The surface covered by this nanobody comprised a helix, the loop following it and the C-terminal tail of its target, a lysozyme inhibitor LprI family protein from Roseibium. Structures and binding changes alike came from a computational model, and nothing was measured.

Target sequence: MFKPQILALFCLSTAWALSAEAQDVRYSDQPLEACLQGATTAIEEQGCIGLASQACQDANDLGGTTVGMVACGGKEAEFWDRKLNEIYGSLVKKAEANDREMKEIGATVPLILPALRDMQRAWITYRDRTCDYEYSQWGGGTGGGPASVACQSRMTALQYIYLKHSWPFDN

Starting nanobody: QVQLVESGGGLVQAGGSLRLSCAASGFTGKIILLAWYRQAPGKEREWVAAIIPFSDEIKYADSVKGRFTISRDNAKNTVYLQMNSLKPEDTAVYYCYVRSRDKYWGQGTQVTVSA

Numbering is sequential along each chain and follows no antibody scheme. Every replacement was made in the binder, on the best design so far, called the incumbent.

## Round 1: Tyr97→Asn and Arg101→Lys

In CDR3, Tyr97 hydrogen-bonded to and lay against target Glu101, while Arg101 formed a salt bridge with target Asp170 near the like-charged Lys94. The variant was predicted to be less able to bind. It gave no reliable pose, so neither replacement could be singled out.

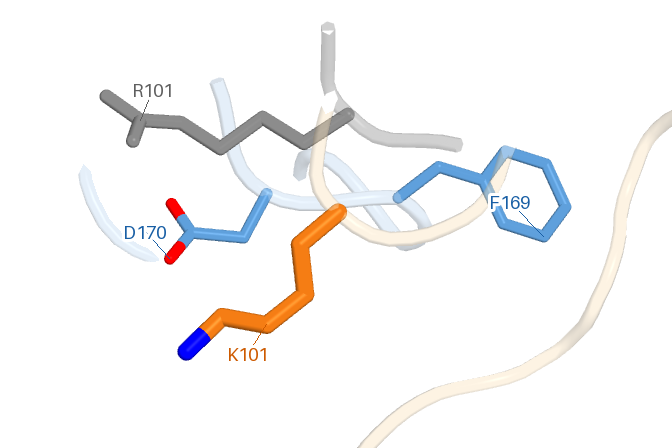
Arg101→Lys near target Phe169 and Asp170, with the old side chain gray, the new one orange and target residues blue. Here and below, any dashes link polar atoms that lie close in one sampled model; only those that persist from model to model count as bonds in the text.

## Round 2: Ile32→Leu and Lys59→Ala

Ile32 in CDR1 rested on target Phe169, and Lys59 in CDR2 hydrogen-bonded to the backbone of target Gly106. This variant performed worse than the incumbent in the model. Its placement was uncertain, although alanine could not have supplied lysine's side-chain hydrogen bond.

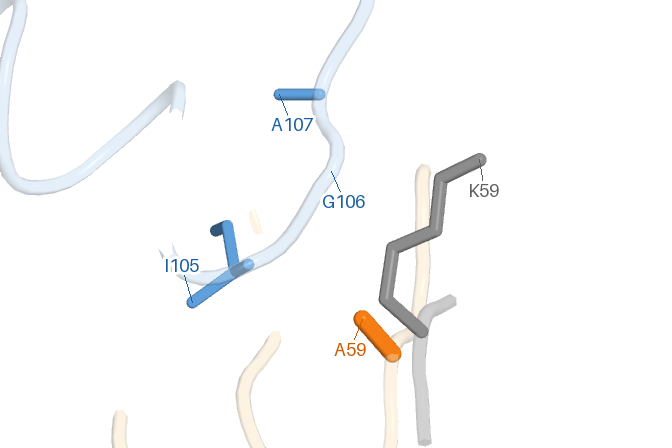
Lys59→Ala beside target Ile105, Gly106 and Ala107.

## Round 3: Tyr97→His and Lys103→Thr

Both CDR3 residues met target Glu101, Tyr97 through a hydrogen bond and packing, Lys103 only glancingly. The pair was a predicted gain for binding and was carried forward.

His97 kept both interactions, while Thr103 made no lasting contact. Framework Tyr37 gained a hydrogen bond to target Glu101, although binder Arg99 lost one to target Asn98. The smaller histidine may have let polar groups settle better around the glutamate.

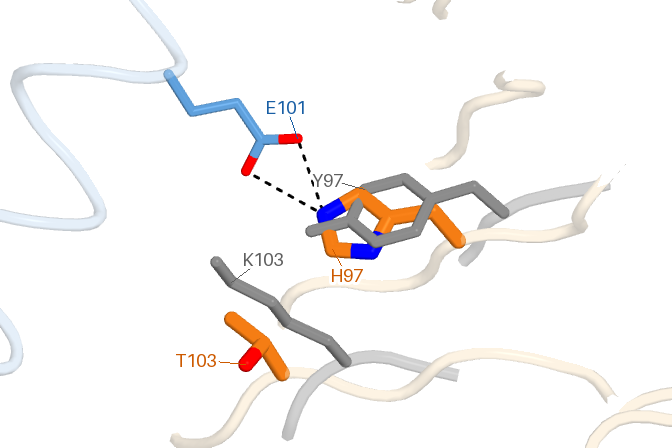
Tyr97→His and Lys103→Thr with target Glu101.

## Round 4: Tyr104→Asp

Tyr104 in CDR3 had no persistent contact with the target. With aspartate there, predicted binding stayed about level, and the incumbent remained. Asp104 made no lasting contact either, which probably explained why such a different side chain was tolerated.

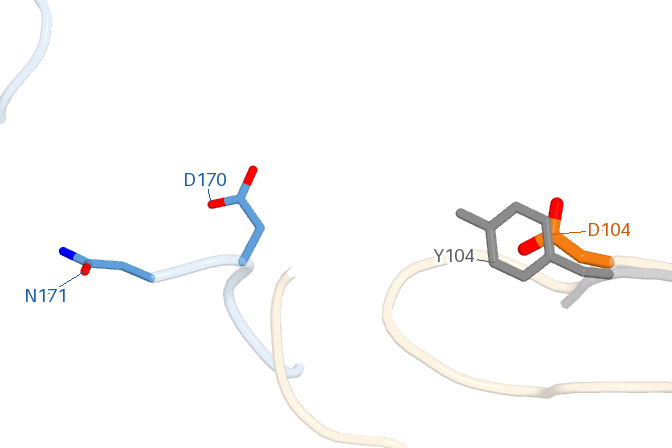
Tyr104→Asp with target Asp170 and Asn171.

## Round 5: Ala50→Thr and Asp102→Leu

Ala50 in CDR2 sat against target Ile105, and Asp102 in CDR3 formed a salt bridge with target Lys94. The computed effect on binding was strongly unfavorable. No dependable pose emerged. Leucine could not pair with the lysine's charge and threonine may have crowded the isoleucine, but their shares were inseparable.

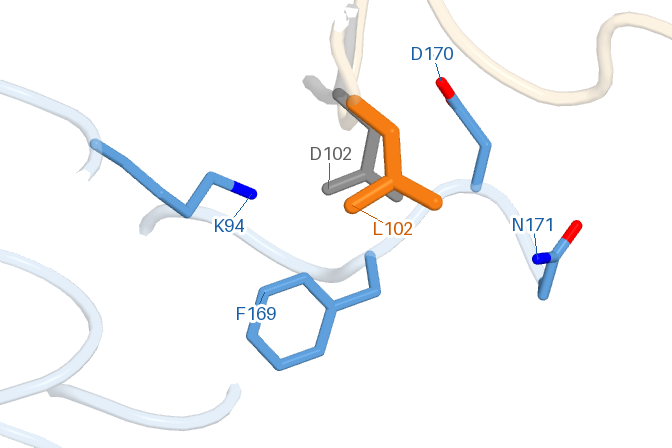
Asp102→Leu laid onto the earlier design's pose, with target Lys94, Phe169 and Asp170.

## Round 6: Glu57→His and Asp102→Met

Glu57 in CDR2 hydrogen-bonded to both the side chain and backbone of target Thr108, while Asp102 paired with target Lys94. The variant was expected to be far less able to bind. The model could not place it reliably. Removing both carboxylates plausibly loosened polar anchors at opposite ends of the site.

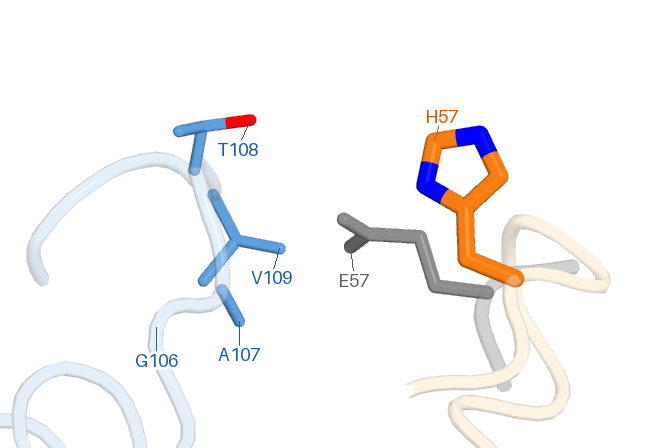
Glu57→His beside the target loop from Gly106 to Val109.

## Round 7: Arg99→Leu

Arg99 in CDR3 lay against target Asn98 and formed a salt bridge with target Glu101. The leucine variant performed worse than the incumbent in the prediction. Leu99 still touched Asn98 but had no charge to offer Glu101, suggesting that packing supplied only part of arginine's contribution.

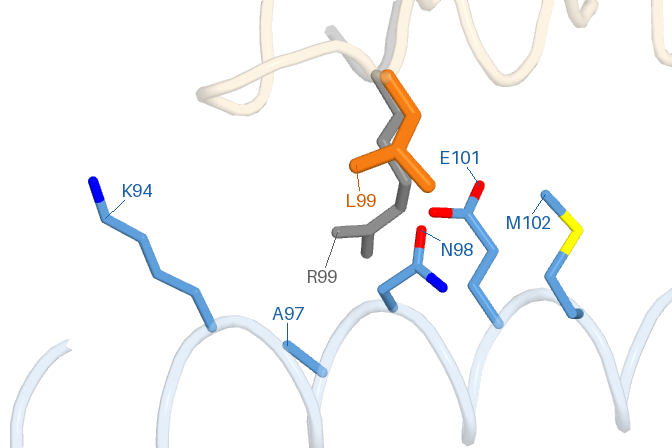
Arg99→Leu with target Lys94, Asn98 and Glu101.

## Round 8: Gly29→Phe and Lys30→Arg

In CDR1, Gly29 grazed target Asp170 and Lys30 had no stable contact. The pair was a computed gain for binding and became the incumbent.

Phe29 packed against target Trp167 and Phe169. Arg30 lay against target Pro168, and its backbone hydrogen-bonded to Trp167 and to the Pro168 backbone. Binder Thr28 added a main-chain bond with target Asp170, and Ile32 reached target Met102 and Trp167. Aromatic packing and backbone pairing probably secured the tail together.

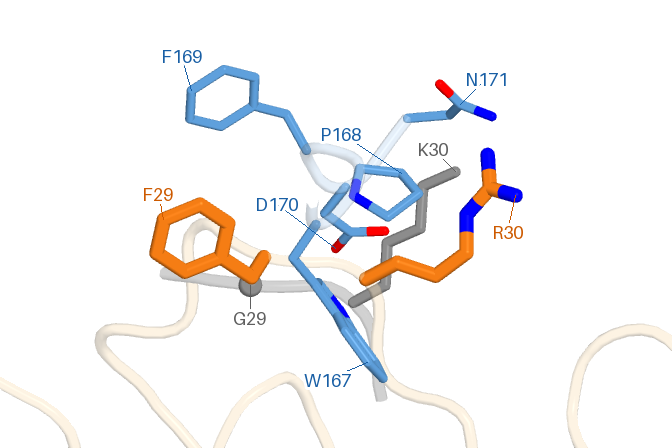
Gly29→Phe and Lys30→Arg along the target tail from Trp167 to Asn171.

## Round 9: Leu33→Met

Leu33 in CDR1 rested on target Glu101 and Ile105. With methionine, predicted binding went down. Met33 kept both contacts and added target Met102, so the contacts did not explain the loss. A more flexible side chain may have cost more to hold in place.

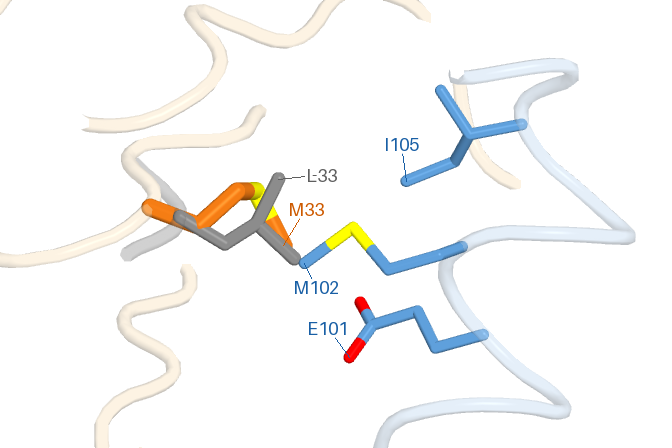
Leu33→Met against target Glu101, Met102 and Ile105.

## Round 10: His97→Tyr

His97 hydrogen-bonded to target Glu101. Restoring the original tyrosine had a strongly unfavorable modelled effect on binding.

Tyr97 still bonded to the glutamate and also packed against it. However, binder Thr28 lost its bond to target Asp170, and Phe29 and Arg30 lost their hold on target Trp167. The larger ring may have nudged the binder enough to disturb CDR1. This isolated histidine as the preferred residue in this background.

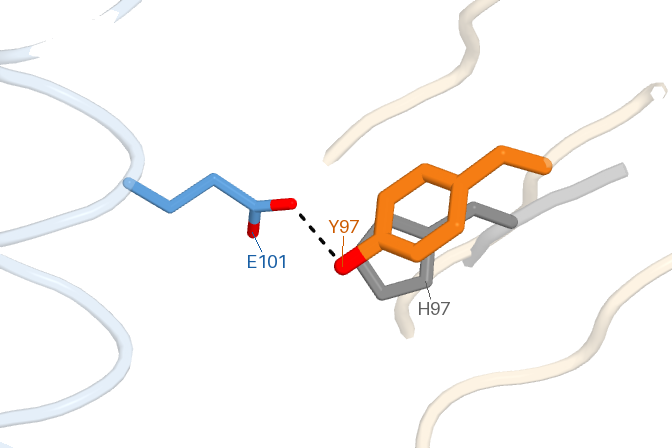
His97→Tyr beside target Glu101.

## Round 11: Arg99→Gly

Arg99 still touched target Asn98 and paired with target Glu101. Glycine was predicted to leave the binder far less able to bind. Both interactions vanished, the pose moved, and CDR1 lost contacts with target Trp167 and Asp170. The milder loss with leucine suggested that this position supplied useful bulk as well as charge.

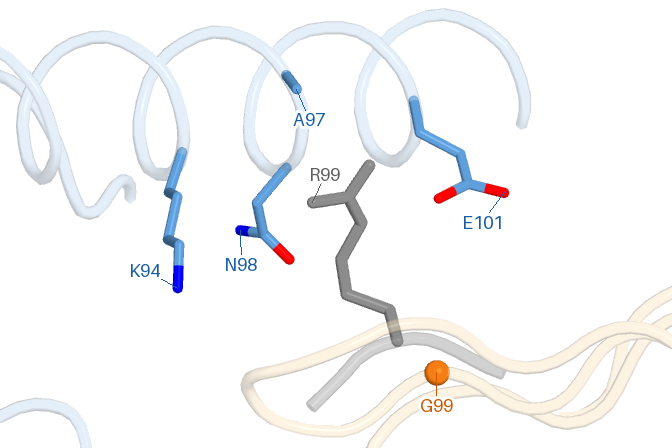
Arg99→Gly with target Ala97, Asn98 and Glu101.

## Round 12: Glu57→Gln and Ser100→Phe

Glu57 lay against target Ala107 and Thr108, bonding to the threonine's side chain and backbone. Ser100 in CDR3 just brushed target Trp167. In the model, the variant performed worse than the incumbent.

Gln57 kept the backbone bond but lost the side-chain bond and the Ala107 contact. Phe100 only skimmed the target tail, while CDR1 lost contacts with Trp167 and Asp170. Either a poorer hydrogen-bond acceptor or the added bulk could have been responsible.

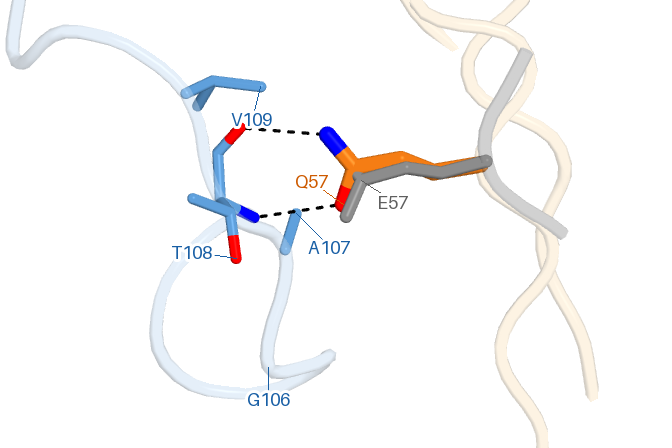
Glu57→Gln with target Ala107 and Thr108.

## Round 13: Ile32→Thr

Ile32 touched target Met102 and Trp167, bridging helix and tail. Threonine was a predicted loss for binding. Thr32 held neither contact, the binder shifted, and its Phe29 left target Trp167 and Phe169. A smaller, polar side chain probably filled this hydrophobic spot poorly.

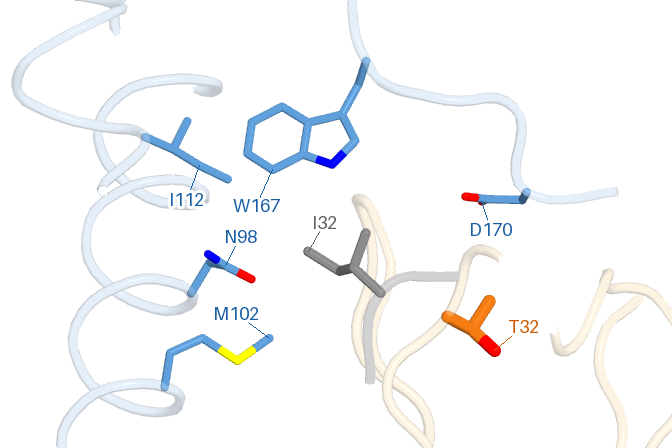
Ile32→Thr near target Met102, Ile112 and Trp167.

## Round 14: Arg30→Tyr and Ala50→Trp

Arg30 lay against target Pro168 and bonded through its backbone to Trp167 and Pro168, while Ala50 touched target Ile105. Computed binding fell sharply. There was no trustworthy pose to inspect. Both enlargements of Ala50 had fared badly, consistent with limited room, but each came with another replacement.

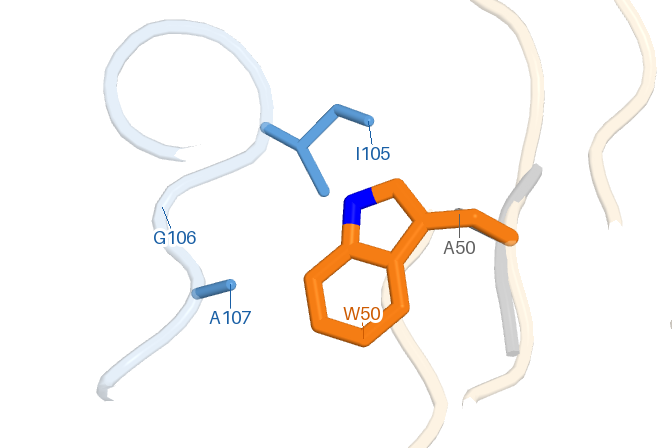
Ala50→Trp laid onto the earlier design's pose, with target Ile105, Gly106 and Ala107.

## Round 15: Phe29→Leu and Asp102→Trp

Phe29 packed against target Trp167 and Phe169, and Asp102 paired with target Lys94. The predicted effect on binding was strongly unfavorable.

Leu29 touched target Pro168, Phe169 and Asp170 but not Trp167, and the backbone bonds of binder Thr28 and Arg30 disappeared. Trp102 merely rested against target Lys94. Losing the aromatic fit, the salt bridge or both probably outweighed the new packing.

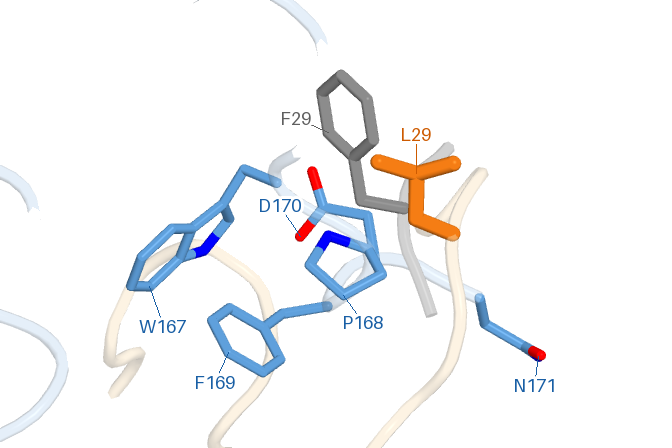
Phe29→Leu along the target tail from Trp167 to Asn171.

## Round 16: Phe54→Gly

Phe54 in CDR2 had touched target Phe169 in the starting design but no longer had a lasting contact. The glycine variant was expected to be better able to bind, and it became the incumbent.

Gly54 made no contact, and binder Ile52 lost one with target Met102, so the contacts did not account for the gain. Glycine may have eased the CDR2 turn.

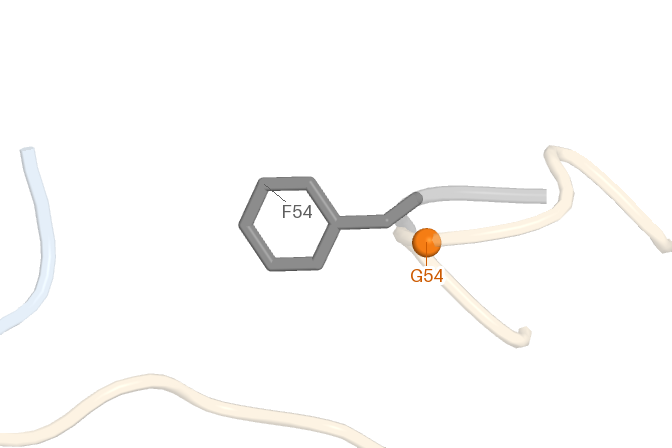
Phe54→Gly, with no target residue close enough to be drawn.

## Round 17: Leu33→Phe and Ile52→Asn

Leu33 touched target Glu101, Met102 and Ile105, while Ile52 in CDR2 rested on target Ala107. The variant was predicted to perform far worse than the incumbent. Its pose was unresolved. The ring may have crowded the helix, or asparagine may have suited a nonpolar contact poorly.

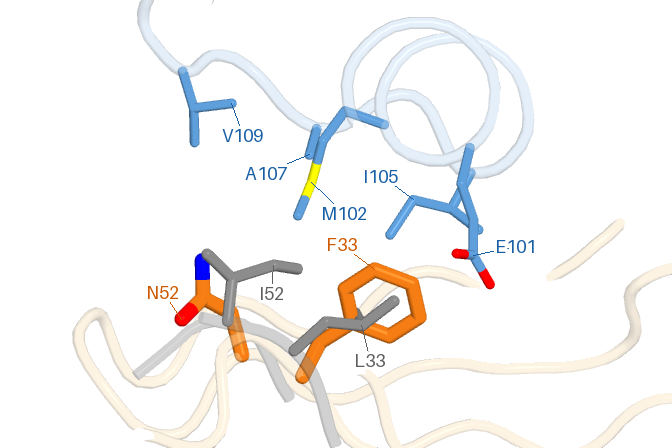
Leu33→Phe and Ile52→Asn with target Glu101, Met102, Ile105 and Ala107.

## Round 18: Arg30→Lys and His97→Tyr

Arg30 engaged target Trp167 and Pro168, and His97 hydrogen-bonded to target Glu101. Reverting both was a large computed loss for binding.

Lys30 touched target Asp170 but lacked arginine's backbone bonds. Tyr97 kept the glutamate bond, while binder Phe29 again left target Trp167. Tyrosine alone had already caused a large predicted drop, so lysine's share remained unclear.

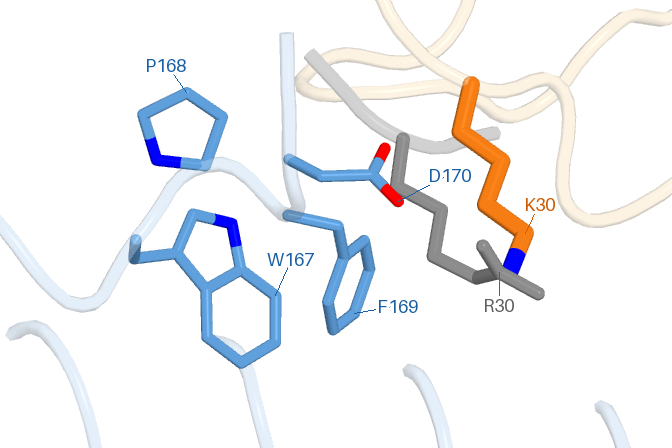
Arg30→Lys with target Trp167, Pro168, Phe169 and Asp170.

## The final design and what the target favored

The best design came from round 16 and carried Gly29→Phe, Lys30→Arg, Phe54→Gly, Tyr97→His and Lys103→Thr. It had a confidently modelled interface and was predicted to bind far better than the start.

Final nanobody: QVQLVESGGGLVQAGGSLRLSCAASGFTFRIILLAWYRQAPGKEREWVAAIIPGSDEIKYADSVKGRFTISRDNAKNTVYLQMNSLKPEDTAVYYCHVRSRDTYWGQGTQVTVSA

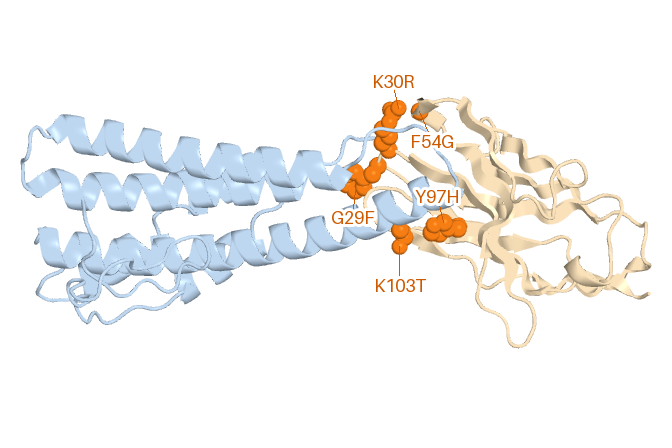
The whole final complex, with the target pale blue, the binder pale orange and side chains differing from the start as orange spheres.

On the target helix, the predictions favored polar partners for Glu101: a compact histidine at binder position 97, arginine at 99 and the framework hydroxyl of Tyr37. Target Met102 and Ile105 suited a close-fitting hydrophobic surface built from binder Ile32, Leu33, Trp47 and a small Ala50. Binder Asp102 balanced target Lys94, although it was never replaced alone.

At the target loop, the favored arrangement had binder Ile52 against Ala107, Glu57 accepting hydrogen bonds from Thr108, and Lys59 donating one to the Gly106 backbone. At the tail, the predictions favored an aromatic residue at binder position 29 against target Trp167 and Phe169, flanked by backbone bonds from Thr28 and Arg30. Just off the interface, glycine was preferred to phenylalanine at binder position 54.

The predictions argued against tyrosine at binder position 97, an uncharged residue at 99, a small polar one at 32 and methionine at 33. With less certainty, they also disfavored added bulk at 50 and loss of the acids at 57 and 102. Extra contacts did not ensure better predicted binding, and several losing variants added packing while loosening CDR1's hold on the target tail.